# Editing a minibinder against a Spirochaetota sugar phosphate isomerase/epimerase

The site on this target, a sugar phosphate isomerase/epimerase from Spirochaetota, posed a mixed chemical problem. Built mostly from loops, it set aromatic rings among charged side chains and backbone polar groups, so a binder had to cover nonpolar surface without leaving buried polar atoms unpaired. All structures and outcomes reported here were predicted by a structural model and, though plausible, have not been checked by experiment.

Target sequence, possibly one domain of the protein: MKLCVPSWQMPGSWLENARALASNPWIEGMELLFFSYDEEARSVFAEERDQIARFSERYSFSLHLPDPLRAEALELVEMTNSFVELYIFHPWKQGPEIAGQEAWADTVETLRASYGAERFALEYTGETAFGKSLALFPYTALCADTGCLIRNGQEPLEWIAARHTAIREIHLHAARGGKDHLSLSPEDAWLPGIAAAAAQSDWRVVLETFSLADTETSYEAFRKALP

Starting minibinder, 89 residues: MEAKLVEETEDSLIYEVSVDEEDPELKKKLMELVNEVAKHPNKIAYLEVNTYDEFLTLFLAFKENGFKATLLYKSGQHSAVVDPKARKN

Modelled complex:
């Protein structure tokens, strides 16, 4: 397994976060986050792209594609293809526009055909949207999101075990009291089983919190849960 | 979108917000909140949500409507800060 963190652990750009986190030897990978892919984000990332790519000697990179996934993402994948191992994308969310879903599916198919289907993992974000998108791409690689699974009444280890051959990445965080992206706790009864499965896998495990303090808390809980 | 003021300090307004990304009136409700915050020109509004999906929905709604939003993550809290760009000087 590779232990990873999101590219947002402190205020700043992708490159600023990559530099600041490089002195943490337990961080093996980084998932580049795209909250949006507007003109500002494109401009900043274009300026930083070459220096981020040089960090591939330090980090194993994945990339969370912007949501909603649109044709603009083709440019983003083209400029990152040489150093990103895995792309994460969200299901199409239910809406009144059927054309929106068709455009989304065309984008996914184009990406898969151009760069390799195994390079793209569909993330669990909720049962309905995930199920409908999976029906369109039934053999896709998967990303399991433990907080979303918990919030949707699933047992994370059972869900992952049933789909283990398709899993390539875990977004690892807790959900409690209607909140998500909470730090892992030693009290999370579901955590030891996932830690044991991850230890025997080639998965990317992303500690999905968005401050260094919370992510370090998750790291300590995960480390103690390892067999 | 529902927004409830839960704390007011000398320099801050803290709202608990819940948002549905499929709400067709999201823009209207966003503008109502911005106008309410603008009544407090010396304060920053923190919009606290429960989930990352809610947080991202607010962030994108602010950007799509020409407001500057600063993303914050505090331990166990997802927040957006309403920029006074919506306020008149």
């Amino acid at each position: 397994m590779k232990l990873c963190v999101p590219s947002w652990q402190m205020p700043g750009s992708w490159l600023e976060n990559a530099r600041a986190l490089a002195s943490n030897p337990w961080i093996e990978g980084m998932e580049l986050l795209f909250f949006s892919y507007d003109e500002e984000a494109r401009s900043v990332f274009a300026e930083e792209r070459d220096q981020i790519a040089r960090f591939s000697e330090r980090y194993s990179f994945s990339l969370h594609l912007p949501d909603p996934l649109r044709a603009e993402a083709l440019e983003l994948v083209e400029m990152t293809n040489s150093f990103v191992e895995l792309y994460i994308f969200h299901p199409w969310k239910q809406g009144p526009e059927i054309a929106g879903q068709e455009a989304w599916a065309d984008t996914v198919e184009t990406l898969r055909a151009s760069y390799g289907a195994e390079r793209f993992a569909l993330e669990y974000t909720g049962e309905t949207a995930f199920g409908k998108s999976l029906a369109l791409f039934p053999y896709t690689a998967l990303c399991a999101d433990t907080g979303c699974l918990i919030r949707n009444g699933q047992e994370p280890l059972e869900w992952i075990a049933a789909r283990h051959t398709a899993i390539r990445e875990i977004h690892l965080h807790a959900a409690r009291g209607g909140k998500d992206h909470l730090s892992l706790s030693p009290e999370d009864a579901w955590l030891p089983g996932i830690a044991a499965a991850a230890a025997q896998s080639d998965w990317r495990v992303v500690l999905e919190t968005f401050s260094l303090a919370d992510t370090e808390t998750s790291y300590e809980a995960f480390r103690k849960a390892l067999p | 979108m529902e927004a409830k003021l839960v704390e007011e300090t000398e320099d801050s307004l803290i709202y608990e917000v819940s948002v549905d990304e499929e709400d067709p009136e999201l823009k209207k409700k966003l503008m109502e909140l911005v106008n309410e915050v603008a009544k407090h020109p010396n304060k920053i509004a923190y919009l606290e949500v429960n989930t990352y999906d809610e947080f991202l929905t607010l962030f994108l709604a602010f950007k799509e409507n020409g407001f500057k939003a600063t993303l914050l993550y505090k331990s166990g809290q997802h927040s957006a800060v309403v920029d006074p760009k919506a306020r008149k000087n």

The binder met the target mainly through its second helix, the loop before that helix, and its fourth strand. Each mutant was made from, and compared with, the best design up to that point, called the parent sequence. Residues belong to the binder unless marked as the target's.

## Asn50 to Tyr and Lys63 to Asn

Asn50, in the loop before helix 2, lay against target Lys179 and shared a backbone-to-backbone hydrogen bond with target Asp180. Lys63, on helix 2, formed salt bridges with target Asp38 and Glu40. They became Tyr and Asn, respectively.

Predicted affinity decreased sharply. The mutant could not be placed reliably on the target, so its contacts offered no explanation. A bulky ring in the loop, the lost charge or both could have been responsible.

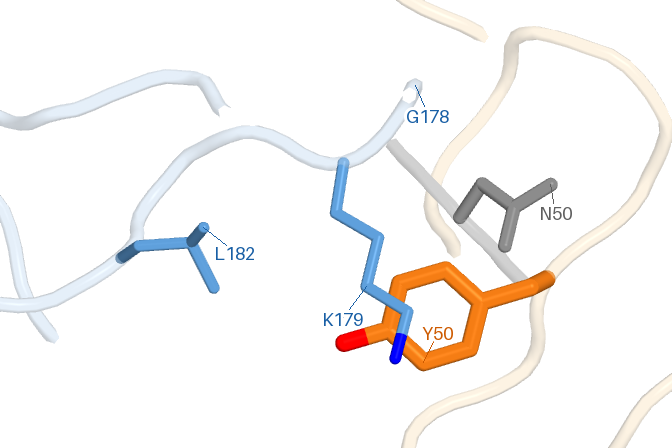
Asn50 to Tyr beside target Gly178, Lys179 and Leu182, with the old side chain gray, the new one orange and target residues blue. Each close-up shows one of several predicted models, with close polar atoms joined by dashes; the text follows the consensus of the predictions, so the two can differ.

## Lys63 to Arg and Tyr73 to Ile

Arg replaced the salt-bridging Lys63, and Ile replaced Tyr73 on strand 4. The tyrosine had touched target Trp8, Phe210, Ser211 and Asp214, hydrogen bonding to that aspartate and to the backbone of target His181.

The predicted effect was about neutral, and the parent sequence was kept. Arg63 paired only with target Asp38, and Ile73 touched only target Phe210. The binder shifted, drawing Leu71 off target Trp8 and Phe35. That these losses cost so little suggested that the original arrangement around Tyr73 was not especially favorable.

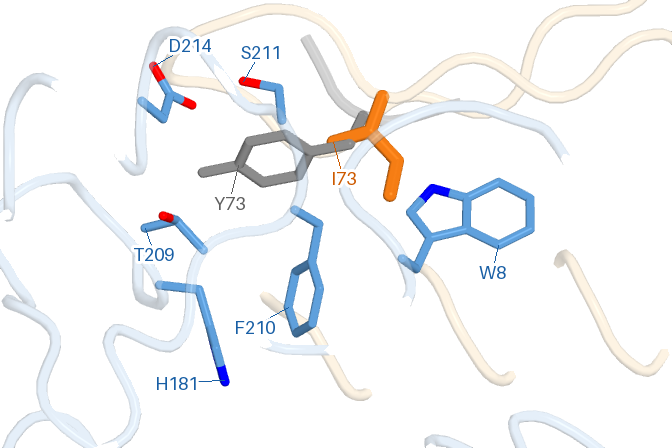
Tyr73 to Ile among target Trp8, His181, Phe210, Ser211 and Asp214.

## Tyr52 to Phe and Tyr73 to Gln

Tyr52, on helix 2, sat against target Phe35, His181 and Phe210, with its backbone hydrogen bonded to target Asp180. It was changed to Phe, while Tyr73, which also touched target Phe210, was changed to Gln.

This mutant was far superior by the score and became the parent sequence. Phe52 retained the tyrosine's contacts. Gln73 hydrogen bonded to target Asp214 and the backbone of target His181 and Phe210, and its own backbone bonded to target Ser211. Nearby, Thr70 reached target Trp8, and Leu71 gained a backbone hydrogen bond to that residue and contact with target Phe210. A slim, flexible amide probably suited the target's loop backbone and let strand 4 settle, although the edits were not tested separately.

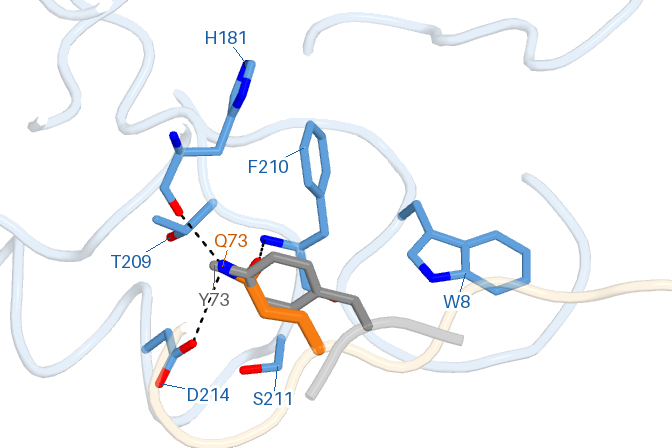
Tyr73 to Gln with target Trp8, His181, Phe210, Ser211 and Asp214.

## Phe52 to Leu and Phe55 to Ile

In the new parent sequence, Phe52 and Phe55 of helix 2 both touched target Phe35, and Phe52 also met target His181 and Phe210. They were replaced by Leu and Ile.

The pair was expected to reduce affinity and was not kept. Leu52 stayed against target His181 and Phe210, but neither new side chain held target Phe35. Thr70's contact and Leu71's hydrogen bond with target Trp8 also disappeared. The smaller side chains apparently lacked the reach of the rings.

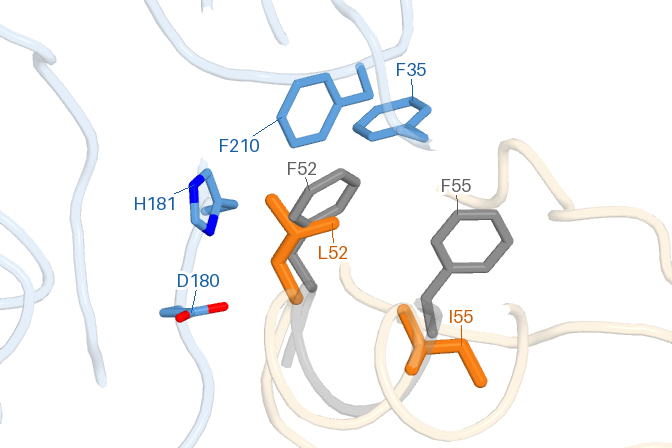
Phe52 to Leu and Phe55 to Ile near target Phe35, Asp180, His181 and Phe210.

## Phe59 to Met and Leu71 to Ala

Phe59, another helix 2 residue resting on target Phe35, became Met. Leu71 on strand 4, which spanned target Trp8, Phe35 and Phe210, became Ala.

The predicted effect was strongly negative. Met59 found no lasting partner, Ala71 touched only target Trp8, and the binder moved, separating Phe55 from target Phe35. Together the edits probably hollowed out the nonpolar center of the interface.

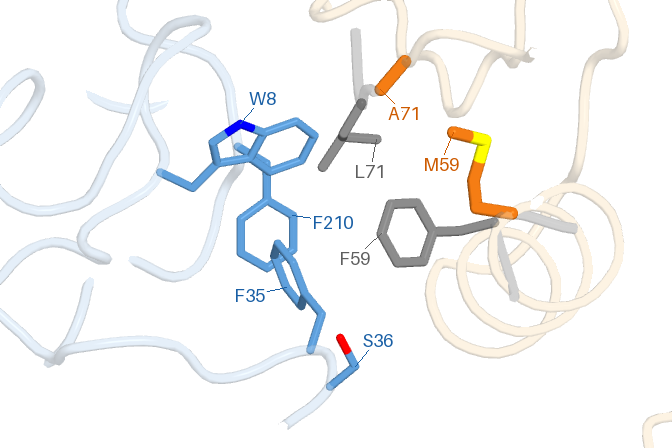
Leu71 to Ala and Phe59 to Met with target Trp8, Phe35, Ser36 and Phe210.

## Asn50 to Asp and His78 to Ile

Asn50, beside target Lys179, was changed to Asp. His78 on strand 5, which touched target His181 and hydrogen bonded to the backbone of target Asp180, was changed to Ile.

Predicted affinity increased, and both edits were carried forward. Asp50 preserved the asparagine's contacts and added a salt bridge to target Lys179, whereas Ile78 only grazed target Asp180 and His181. Thr70 gained contact with target Pro11, and Gln73 lost its hydrogen bond to target Asp214. Adding a complementary charge with almost no change in shape was the likeliest benefit, though a contribution from Ile78 could not be excluded.

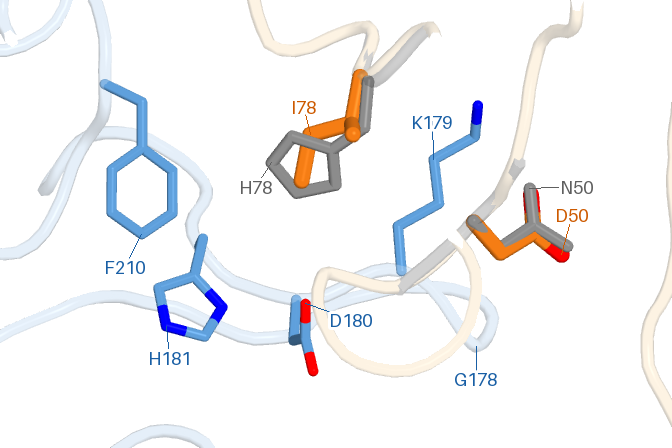
Asn50 to Asp and His78 to Ile alongside target Lys179, Asp180 and His181.

## Leu60 to Tyr and Leu71 to Glu

Leu60, on helix 2, lay at the fringe of target Phe35 and Ser36, while Leu71 sat among the target's aromatic rings. Tyr and Glu took their places.

The mutant was far inferior by the score. Tyr60 met target Phe35 and hydrogen bonded to the backbone of target Phe35 and Asp67, but Glu71 retained only a contact with target Trp8, without the hydrogen bond. Thr70 also lost its partners. The cost of placing a carboxylate in nonpolar surroundings probably outweighed anything the tyrosine added.

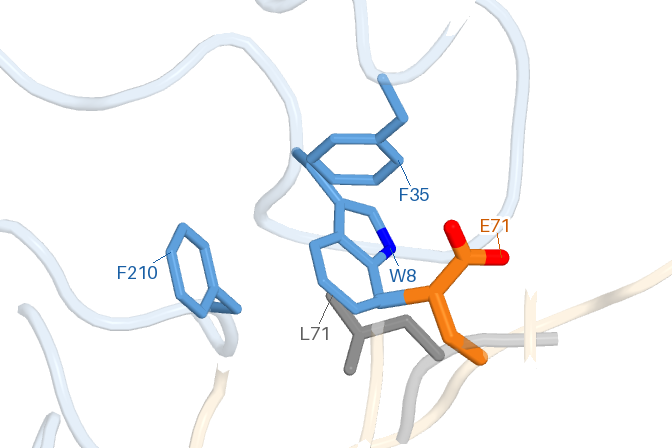
Leu71 to Glu among target Trp8, Phe35 and Phe210.

## Phe52 to Tyr and Phe62 to His

Phe52, against target Phe35, His181 and Phe210, was returned to Tyr. Phe62, a helix 2 residue with no persistent target contact, became His.

Predicted affinity was essentially unchanged, and the parent sequence stood. Tyr52 reproduced the phenylalanine's contacts, and His62 remained off the interface. Position 52 thus seemed indifferent to the hydroxyl, pointing to Gln73 as the main source of the earlier gain from replacing both tyrosines.

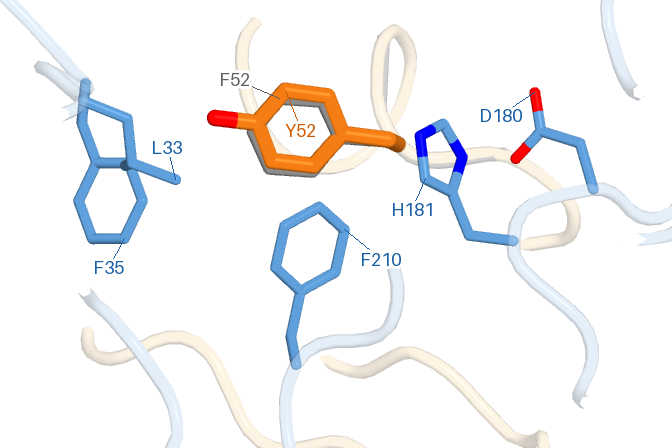
Phe52 to Tyr beside target Leu33, Phe35, Asp180, His181 and Phe210.

## Phe52 to Val and Gln73 to Trp

Val replaced Phe52 in its aromatic surroundings. Trp replaced Gln73, which had hydrogen bonded to the backbone of target His181 and Phe210.

These edits were expected to reduce affinity greatly. Val52 fell short of target Phe35. Trp73 lay against target His181 and Phe210 and bonded to target Asp214, but the glutamine's backbone interactions were gone, as was Leu71's hydrogen bond to target Trp8. The indole may have unseated strand 4 while the valine left a gap.

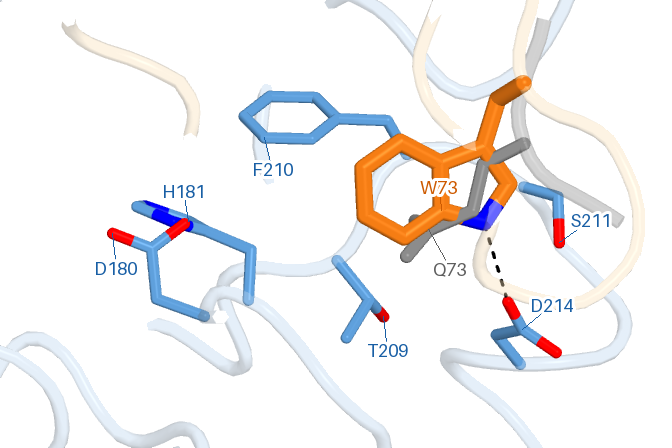
Gln73 to Trp near target His181, Phe210, Ser211 and Asp214.

## Asp50 to Asn and Phe55 to Ile

Asp50, paired with target Lys179, reverted to Asn, and Phe55, in contact with target Phe35, became Ile.

A large decrease in predicted affinity followed. Asn50 kept the backbone hydrogen bond to target Asp180 but not the salt bridge, and Ile55 again made no stable contact. Losing a charge pair and an aromatic contact together plausibly explained the decline, in unknown proportions.

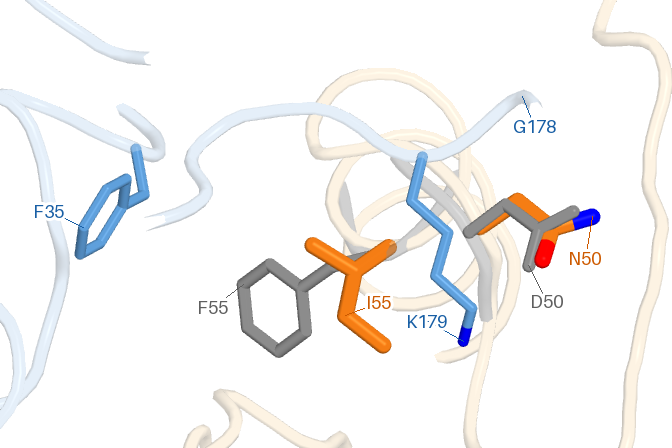
Asp50 to Asn and Phe55 to Ile with target Phe35, Gly178 and Lys179.

## Phe52 to Val and Gln73 to Lys

Phe52, which bridged target Phe35, His181 and Phe210, was again changed to Val, this time with Lys in place of the backbone-binding Gln73.

The predicted effect was negative. Val52 again missed target Phe35, and Leu71 lost its hydrogen bond to target Trp8. Lys73, however, formed a salt bridge with target Asp214 and hydrogen bonded to the backbone of target His181 and Thr209. Because the penalty was smaller than with Val52 and Trp73, a flexible polar chain appeared to suit position 73 better than a bulky ring.

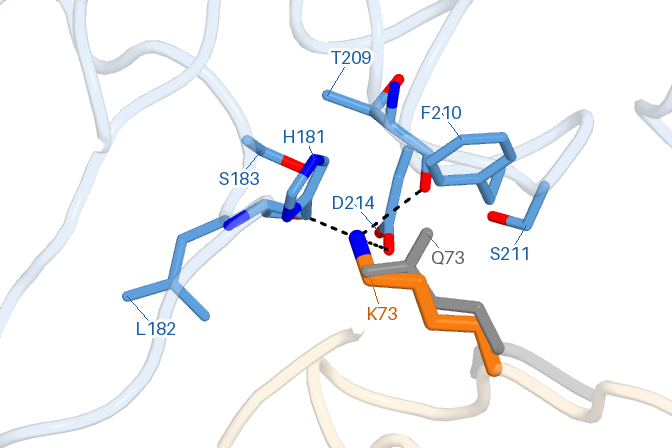
Gln73 to Lys beside target His181, Thr209, Phe210 and Asp214.

## Leu60 to Asn and Lys63 to Asn

Leu60, which skimmed target Phe35 and Ser36, and Lys63, by now paired only with target Asp38, were both changed to Asn.

The mutant was about level by the score and was not adopted. Asn60 remained marginal and Asn63 lost the salt bridge, while Lys68 formed one with target Glu40. Either the original charge pair mattered little or the new one compensated. In hindsight, Tyr50 was the likelier cause of the decline when it accompanied Asn63.

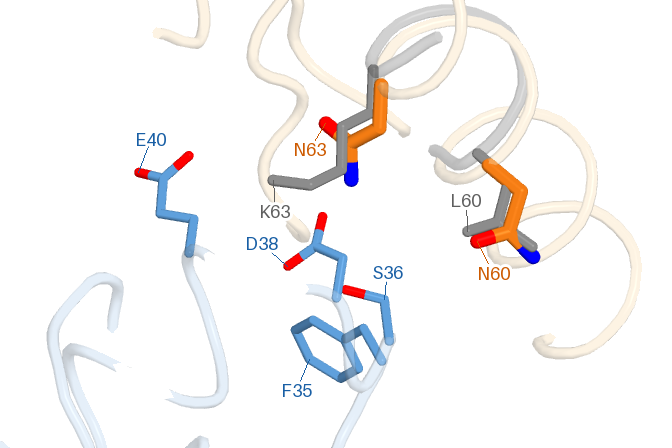
Lys63 to Asn and Leu60 to Asn near target Phe35, Ser36, Asp38 and Glu40.

## Asp50 to Trp and Phe52 to Asn

Asp50 and Phe52 both bonded through their backbones to target Asp180, with their side chains engaging target Lys179 and the target's aromatic patch, respectively. They became Trp and Asn.

Predicted affinity fell steeply, and no dependable binding arrangement emerged from which to read contacts. The result echoed that with Tyr50 and was consistent with poor tolerance of large rings in this loop, although removing the Phe52 ring might have sufficed.

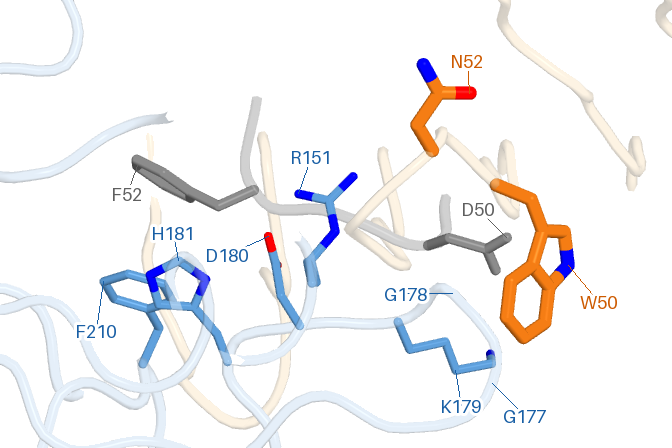
Asp50 to Trp and Phe52 to Asn, overlaid on the pose of the parent sequence, with target Lys179, Asp180, His181 and Phe210.

## Phe55 to Ile and Ile78 to Tyr

Ile replaced Phe55 at target Phe35, and Tyr replaced Ile78, which only brushed target Asp180 and His181.

By the score, the result was far inferior. Ile55 once more lacked a steady partner, and Tyr78 made only glancing contacts. Asp50 lost its backbone bond to target Asp180, and Thr70 left target Trp8 and Pro11. New salt bridges, from Lys27 to target Glu97 and Asp53 to target Arg151, did not compensate. The repeated declines with Ile55 suggested that the ring mattered, though that edit was never made alone.

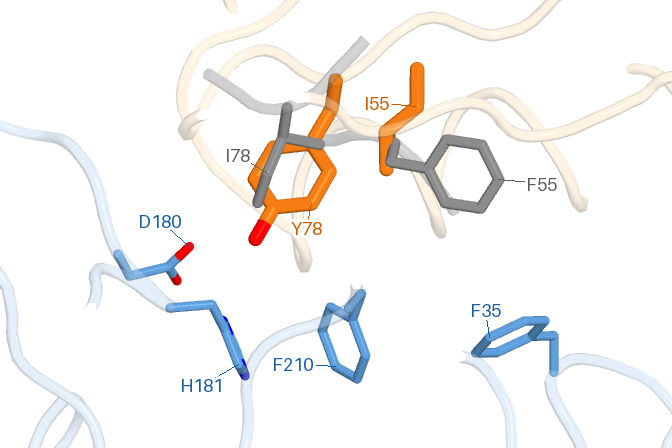
Ile78 to Tyr and Phe55 to Ile with target Phe35, Asp180, His181 and Phe210.

## Leu56 to Phe and Gln73 to Ile

Leu56, on helix 2 against target Phe35, became Phe. Gln73, hydrogen bonded to target His181, Phe210 and Ser211, became Ile.

The combination was expected to reduce affinity substantially. Phe56 still touched target Phe35, while Ile73 met target Phe210 and Ser211 without hydrogen bonding. Thr70's contacts and Leu71's bond to target Trp8 were lost. Ile73 had seemed tolerable in place of Tyr, but here it probably removed a more useful polar network. An effect of Phe56 remained possible.

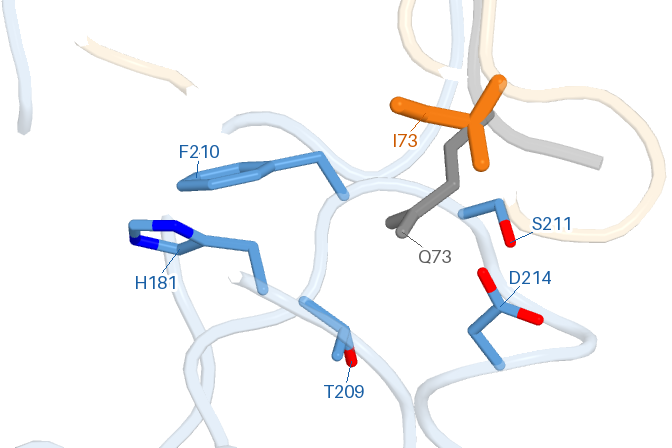
Gln73 to Ile among target His181, Thr209, Phe210, Ser211 and Asp214.

## The resulting design and the target's preferences

The best design was the mutant that added Asn50 to Asp and His78 to Ile to the earlier Tyr52 to Phe and Tyr73 to Gln. It was far superior to the starting design by the score, and its interface was predicted with confidence.

Final sequence: MEAKLVEETEDSLIYEVSVDEEDPELKKKLMELVNEVAKHPNKIAYLEVDTFDEFLTLFLAFKENGFKATLLQKSGQISAVVDPKARKN

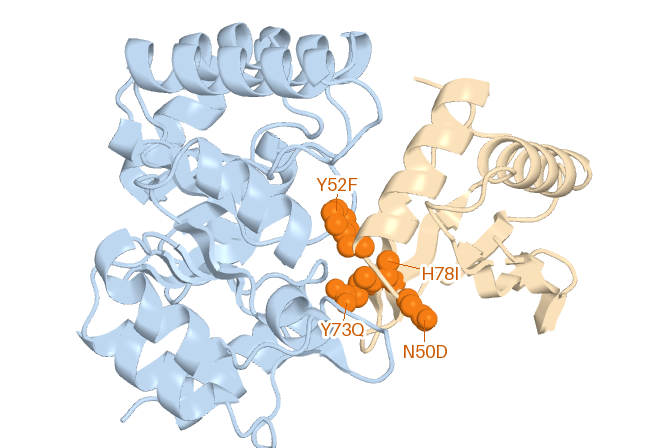
The whole final complex, with the target pale blue, the binder pale orange and the side chains that differ from the start as orange spheres.

The predictions favored a nonpolar center over target Trp8, Phe35 and Phe210. It comprised Phe or Tyr at binder position 52, Phe at 55 and 59, and Leu at 56 and 71, although paired edits left their individual shares uncertain. Around it they favored well-matched polar groups: Asp50 opposite target Lys179, and Gln73 against the backbone of target His181 and Phe210, with strand 4 seated so that Leu71 could hydrogen bond to target Trp8. Positions 60, 62 and 63 appeared more permissive, and Ile78 made little direct contact.

The changes to avoid, by the same predictions, were large rings at position 50, smaller nonaromatic residues at 52, 55 or 59, a truncated or acidic side chain at 71, and replacement of Gln73 with a bulky or purely nonpolar residue. New contacts at the rim did not make up for a weakened center.